The starting design is a 92-residue helical minibinder that lays its first helix across its target, a phage tail assembly protein from Rhodocyclales (possibly just one domain of it).

Target sequence: MDTKTITLETPLPRGETKIDSLTLRKPNVGALRGVSLRALLDMEANAIATVLPRISEPCLVAAEINTMAAPDLLQTGMVIAGFFLPREALAEANASVGSLT

Starting design: DEDEDEDSDSEKEERERIAEILLYLFNKLRNLRESGADDAKVKKAKKALRKVIKKFAKKHGFSKKAEKKLYKFADNPDAVSFDILLKVLDDQ

In silico complex, binder last:
């Protein structure tokens, strides 16, 4: 099962510590319950915020997600969307220009 | 084997897949900008995306009109959605 680790630009406070990175796993059907794939591909914040607590390590709660900086939320959305693209499709795009980094 | 009005199911699925790939790339450019990447990185990413669009246009036979619209989206990726991209690709 695929996972991807990201570093948050703005660490999230959690008690006396901070969450400065997240590891996201590929969502299964249960993690997608009530969430449109199209909304995730379009980077809709509500769709991302609904899936994110179901797949993140550490597991985030809604209050934490509601305070995420926009670049961090979009980065999580891009990771989630990347899990749904066929591997050959991603390879085709990346081979055309290399990674858009 | 009955032909559909304009497109076969296979051609429709191909355009949807292409729209998903392009949307992902446009969102990658959007995310790069939102992450505070400097102007040089953003400009390089825009150039790379336009090269991908040109390659896809030749490989998949996009109309010149569709190709031009896709180039404009590289300047304004925030305006892009799946339905918008699919409409551009369906417009021949």
């Amino acid at each position: 099962m695929d996972t991807k680790t990201i570093t948050l630009e703005t660490p999230l406070p959690r008690g006396e510590t901070k969450i400065d990175s997240l590891t996201l796993r590929k969502p299964n059907v249960g993690a997608l319950r009530g969430v449109s794939l199209r909304a995730l591909l379009d980077m809709e914040a509500n769709a991302i915020a609904t899936v994110l607590p179901r797949i993140s390590e550490p597991c985030l709660v809604a209050a934490e997600i509601n305070t995420m900086a926009a670049p961090d939320l979009l980065q999580t959305g891009m990771v989630i969307a990347g899990f749904f693209l066929p591997r050959e499709a991603l390879a085709e795009a990346n081979a055309s220009v290399g990674s858009l980094t | 084997d009955e032909d559909e009005d304009e497109d076969s199911d296979s051609e429709k699925e191909e355009r949807e897949r292409i729209a998903e790939i392009l949307l992902y790339l446009f969102n990658k450019l959007r995310n790069l900008r939102e992450s505070g990447a400097d102007d040089a990185k953003v400009k390089k990413a825009k150039k790379a995306l336009r090269k991908v669009i040109k390659k896809f246009a030749k490989k998949h036979g996009f109309s010149k009109k569709a190709e031009k619209k896709l180039y404009k989206f590289a300047d304004n990726p925030d305006a892009v959605s799946f339905d918008i991209l699919l409409k551009v690709l369906d417009d021949q």

On that helix, the binder's Tyr24 nestles among target Met78, Ala81, Gly82, Leu85 and Leu90, while its Asn27 hydrogen-bonds to the backbone of target Leu41. The binder's second helix rests on target Glu92, Ser96 and Val97. From its fourth, Phe82 and Asp83 meet target Arg38, the aspartate through a salt bridge.

Each effect below comes from rating a modelled interface, so structures and outcomes are both computed, not measured. Replacements are always made in the current lead, the best binder so far.

## Positions 25, 31 and 59

What do L25F, N31Q and K59E do together? They are predicted to impair binding. Originally, Leu25 touches target Ala93, Asn31 touches target Leu74, and Lys59 has no steady partner. The new design cannot be placed reliably on the target, so crowding by the larger phenylalanine is only a guess.

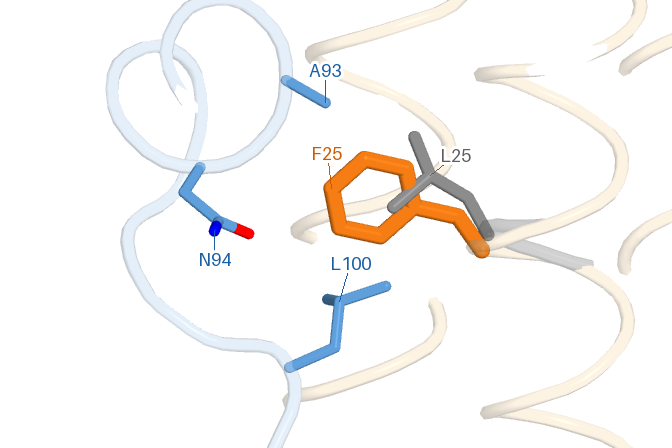
L25F is overlaid on the earlier pose, with the old side chain gray, the new one orange, and target Ala93, Asn94 and Leu100 blue. In every panel, a dashed line is a polar contact in that particular model; the text goes by what most predictions agree on, which may be fewer bonds.

## Positions 17 and 28

How does R17Y fare alongside the charge reversal K28E? The design ranks lower. In the current lead, Arg17 grazes target Pro86, and Lys28 lies against target Met78 and Leu100. A carboxylate may suit those greasy neighbours poorly, but there is no dependable structure to check.

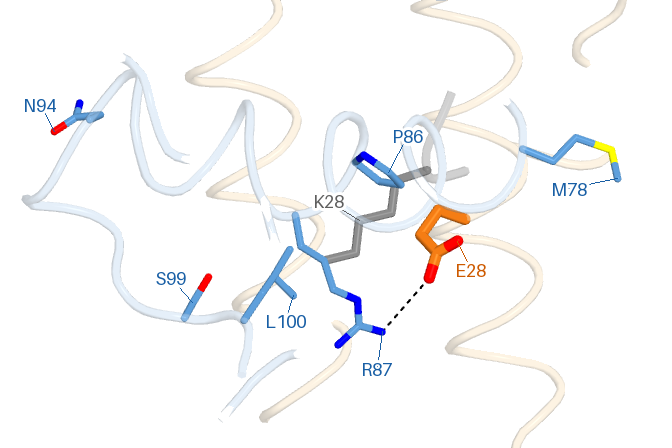
K28E is shown with target Met78, Asn94 and Leu100.

## Positions 28, 59 and 92

What about K28R with K59E and Q92N? Predicted binding is about the same, and the starting design stays. Arg28 keeps the contact with target Met78 and trades target Leu100 for a hydrogen bond to target Asn94. Glu59 brings a like charge near target Glu92, possibly offsetting any gain, while the binder's last residue remains uninvolved.

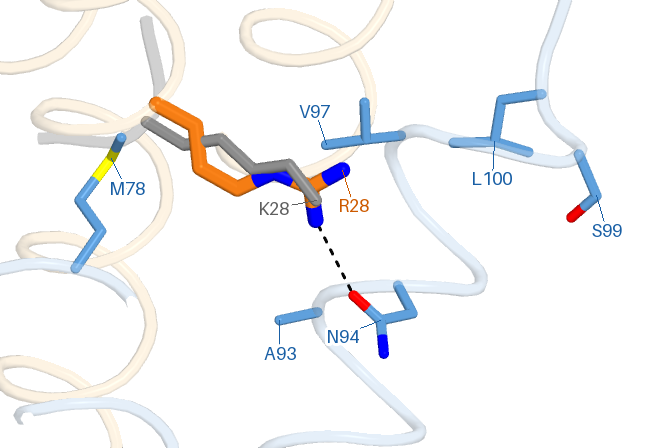
K28R appears beside target Met78, Asn94 and Leu100.

## Positions 24, 55 and 59

What follows from Y24R, K55R and K59A? Predicted affinity falls, and the binder's placement becomes uncertain. The two lysines have little or no contact with the target, whereas Tyr24 fills the patch around target Met78, Leu85 and Leu90. Exchanging that ring for a charge is the likeliest cause.

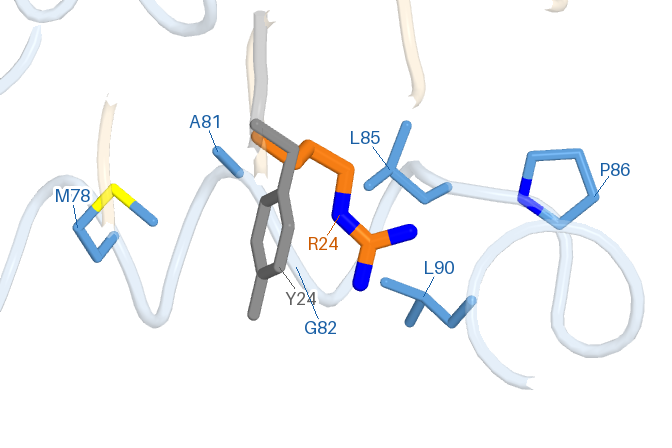
Y24R is overlaid on the earlier pose among target Met78, Leu85 and Leu90.

## Positions 34 and 81

Do E34Y and S81K shift the ranking? It hardly moves, and neither is kept. Tyr34 covers target Pro71 as well as Leu74, and Lys81, in a binder loop, leans on target Asp42, which serine only brushed. More contact does not automatically mean stronger predicted binding.

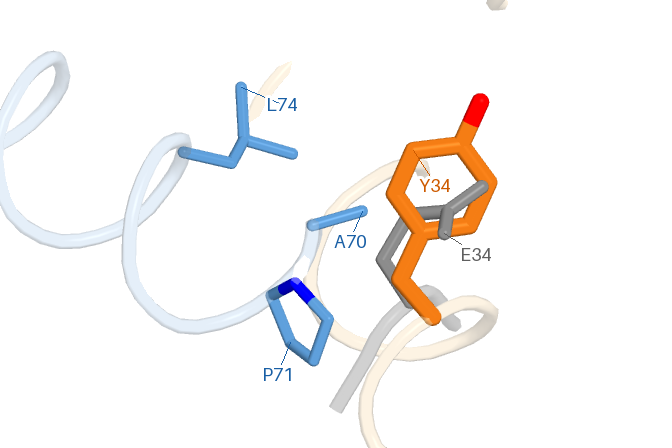
E34Y is drawn with target Ala70, Pro71 and Leu74.

## Positions 17, 28 and 82

How do R17A, K28L and F82Y combine? Predicted binding is weaker. The replacements remove positive charges near target Pro86 and Met78 and add a hydroxyl to the ring beside target Arg38. With no trustworthy pose, their effects cannot be separated.

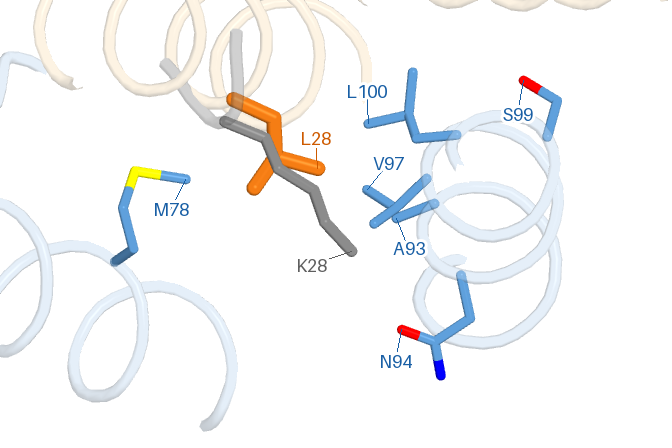
K28L is shown with target Met78, Ala93 and Val97.

## Positions 31 and 32

What happens with the adjacent replacements N31L and L32H? The design ranks higher and becomes the current lead. Where Asn31 met only target Leu74, leucine also reaches target Pro71 and Gln75. His32 just skims target Thr101, and target Leu100 shifts from the binder's Lys28 to its Ala48. Better nonpolar packing at position 31 is a plausible explanation, though neither replacement is tested alone.

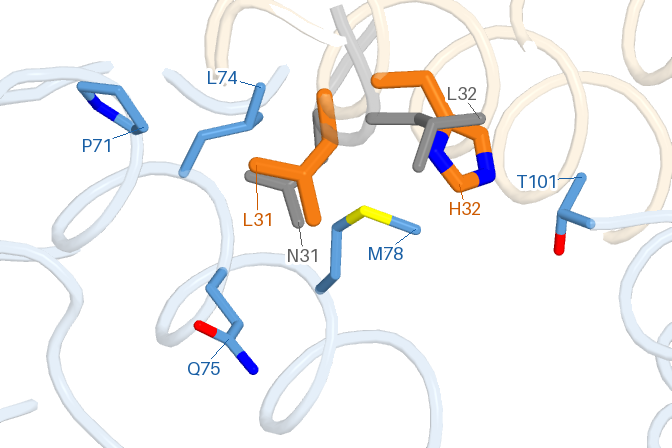
N31L and L32H appear with target Pro71, Leu74, Gln75 and Thr101.

## Positions 31 and 35

Where do L31A and S35N take the design? Predicted affinity falls sharply, and no reliable arrangement emerges. Ser35 only grazes target Glu9 and Pro71, so suspicion rests on alanine, which is probably too short to span target Pro71, Leu74 and Gln75 as Leu31 does.

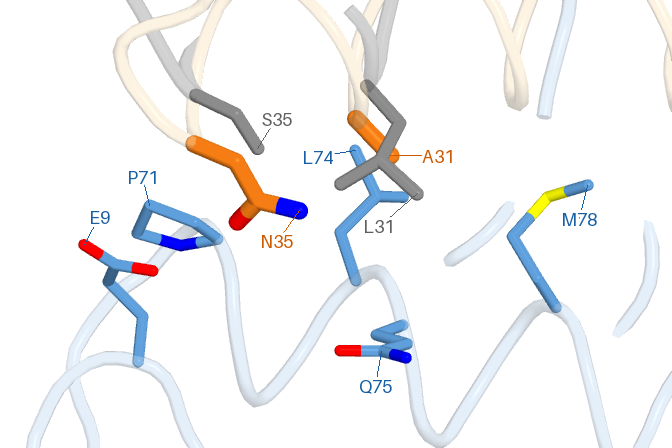
L31A and S35N are drawn with target Glu9, Pro71, Leu74 and Gln75.

## Positions 21, 31 and 82

What is the effect of I21L, L31F and F82Y? The trio ranks lower. Leu21 adds target Ala93 to its contacts, Phe31 adds target Met78, and Tyr82 keeps phenylalanine's partners. Elsewhere, a contact with target Val97 appears, while ones with target Leu41 and Leu100 disappear. The ring at 31 may fit less comfortably than leucine, but the contacts do not settle it.

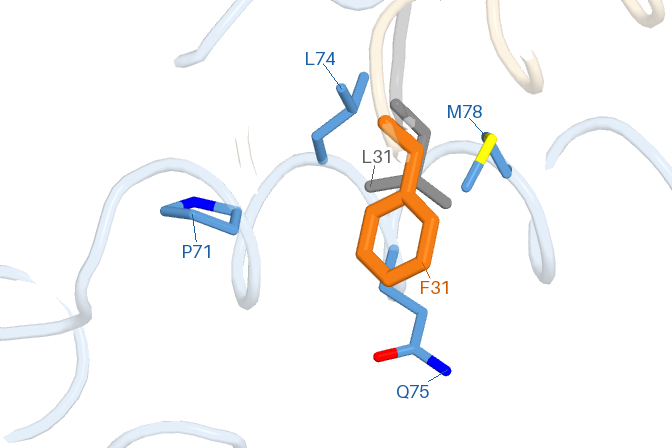
L31F is shown among target Pro71, Leu74, Gln75 and Met78.

## Positions 27, 30 and 44

How do N27H, R30S and K44E perform? They are predicted to impair binding. His27 retains target Met43 and Met78, touches target Asp42 and bonds to the backbone of target Leu41. However, Ser30 largely gives up arginine's hold on target Leu74, and binder positions 44 and 48 lose touch with target Leu100. Those losses may outweigh what histidine adds.

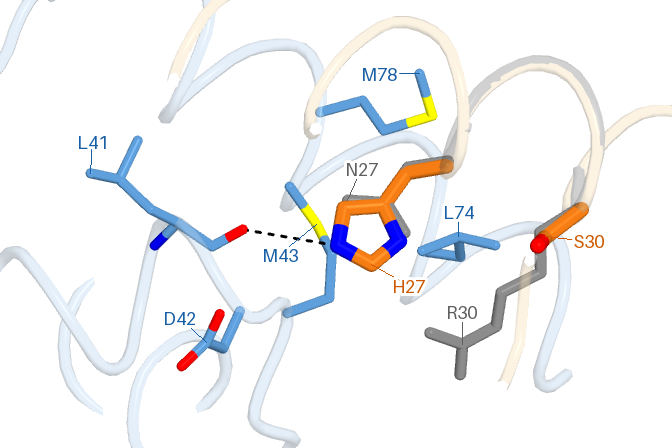
N27H and R30S appear with target Leu41, Asp42, Met43 and Leu74.

## Positions 23, 52 and 82

What comes of L23I, V52R and F82Y? Predicted affinity rises, and all three carry forward. On the second helix, Val52 rested on target Ser96; arginine instead forms a salt bridge with target Glu92. Ile23 still meets target Leu41, and Tyr82 preserves both the packing against target Arg38 and a backbone hydrogen bond with target Asp42. Tyr24 also gains target Ala93. The charge pair is an appealing explanation, but it is not isolated.

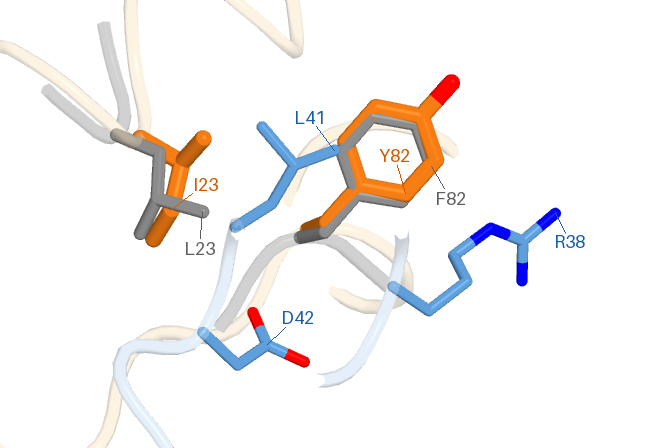
F82Y and L23I are drawn with target Arg38, Leu41 and Asp42.

## Positions 27 and 31

How does the current lead respond to N27S and L31M? Predicted binding is far weaker. Ser27 stays against target Met43 and Met78 but lacks the hydrogen bond to target Leu41, perhaps because it is shorter. Met31 keeps target Pro71 and Gln75 while losing Leu74. New polar contacts with target Glu92 apparently cannot compensate.

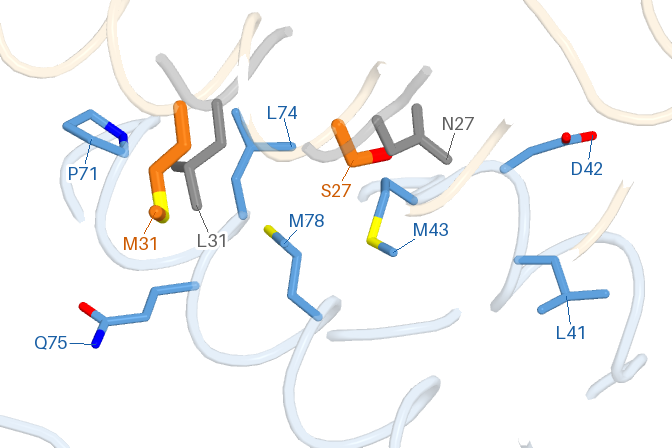
L31M and N27S are shown with target Leu41, Met43, Pro71 and Leu74.

## Positions 27, 41 and 52

What do N27R, K41Q and R52M change? The ranking is essentially level, so the current lead stands. Arg27 swaps the backbone bond with target Leu41 for one with target Asp42, adding a salt bridge there. Met52 cannot pair with the charge of target Glu92, but the binder's Lys55 takes over. Meanwhile, Glu34 leaves target Pro71 and Leu74, and Gln41 loses a faint contact with target Leu100. Gains and losses seem to cancel.

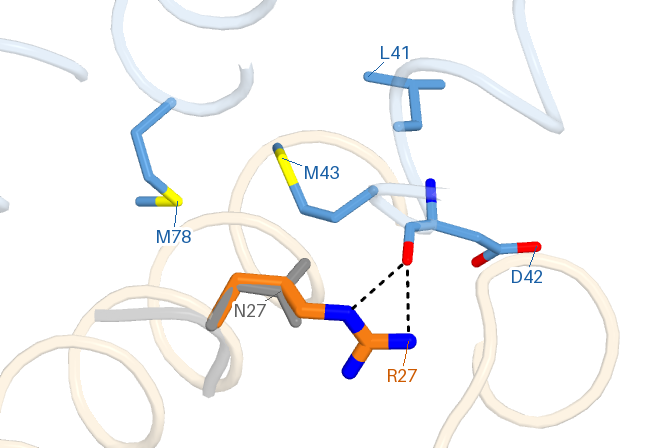
N27R appears beside target Leu41, Asp42, Met43 and Met78.

## Positions 23 and 49

And I23M with L49K? This design ranks far lower and has no dependable pose. Ile23 normally sits against target Leu41, while Leu49 scarcely reaches target Val97. A charge at 49 might disturb the binder's own helix packing, though the contacts cannot show this.

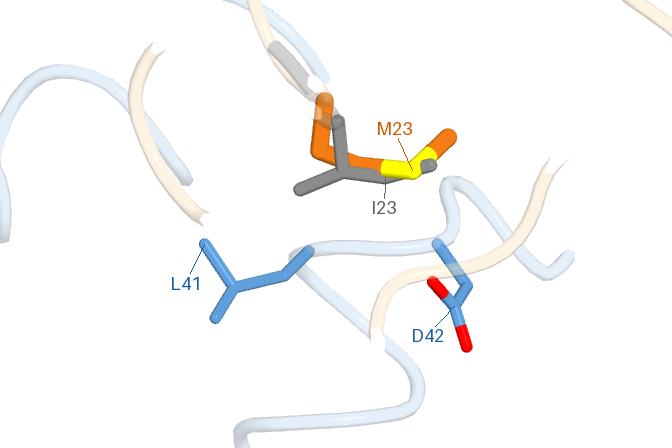
I23M is drawn with target Leu41 and Asp42.

## Positions 28, 51 and 91

What happens when K28L comes with K51R and D91Q? Predicted binding is stronger, making this the current lead. Leu28 gives up lysine's hydrogen bond to target Asn94 and contact with target Gly98, settling among target Met78, Ala93 and Val97. Neither companion steadily touches the target, so this nonpolar fit is the likely, though unproven, reason. K28L ranked lower earlier with different companions and a different parent, suggesting that context matters.

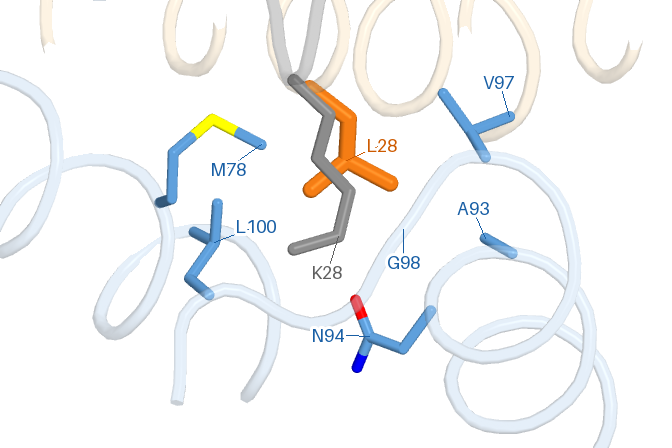
K28L is shown among target Met78, Ala93, Asn94 and Val97.

## Positions 27, 35 and 82

How do N27Y, S35N and Y82D turn out? Predicted affinity falls steeply, leaving the complex's arrangement unclear. Tyrosine may be too bulky where Asn27 bonds to target Leu41, and Asp82 removes the ring lying on target Arg38 and Leu41. Either could matter, and the peripheral S35N cannot be ruled out.

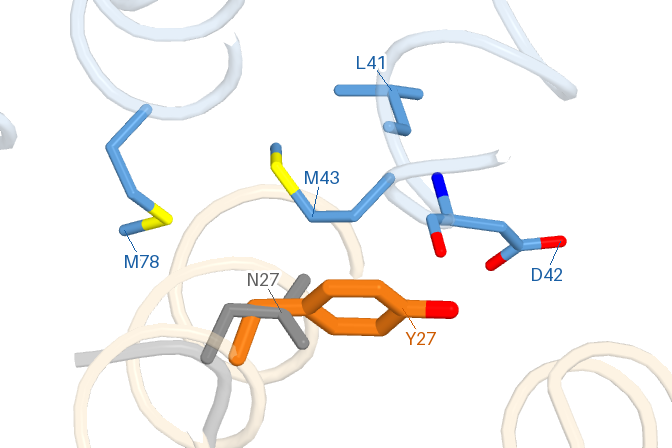
N27Y is overlaid on the earlier pose beside target Leu41, Asp42, Met43 and Met78.

## What the target wants

The best design combines L23I, K28L, N31L, L32H, K51R, V52R, F82Y and D91Q. It ranks far higher than the start, and its interface is predicted with confidence.

Final design: DEDEDEDSDSEKEERERIAEILIYLFNLLRLHRESGADDAKVKKAKKALRRRIKKFAKKHGFSKKAEKKLYKFADNPDAVSYDILLKVLDQQ

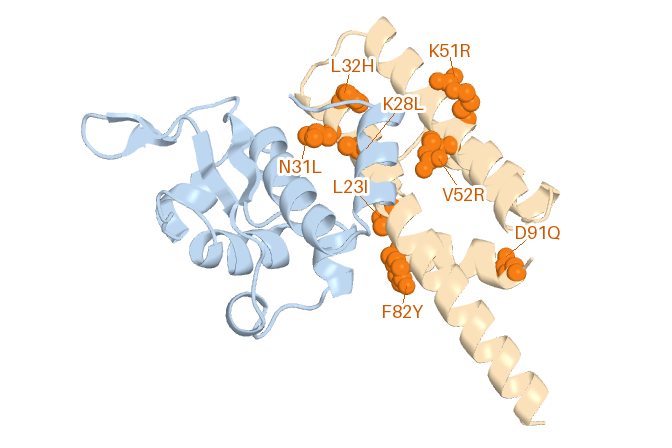
The final complex shows the target in pale blue and the binder in pale orange, with side chains that differ from the start as orange spheres.

The predictions favor a largely nonpolar face on the binder's first helix: Ile23 against target Leu41, the Tyr24 ring by target Met78 and Leu90, Leu25 and Leu28 over target Ala93 and Val97, and Leu31 on target Leu74 and Gln75. Position 27 seems best served by a side chain that hydrogen-bonds to the target backbone, as asparagine does, although that bond alone is no guarantee.

Around this strip, they favor a positive charge near target Glu92, an aromatic ring at binder position 82, and an acid at 83 facing target Arg38.

Because replacements came in groups, the warnings are tentative. The predictions argue against arginine at binder position 24, glutamate at 28, lysine at 49 and aspartate at 82, against serine or tyrosine at 27, and against exchanging Leu31 for something smaller, bulkier or more flexible.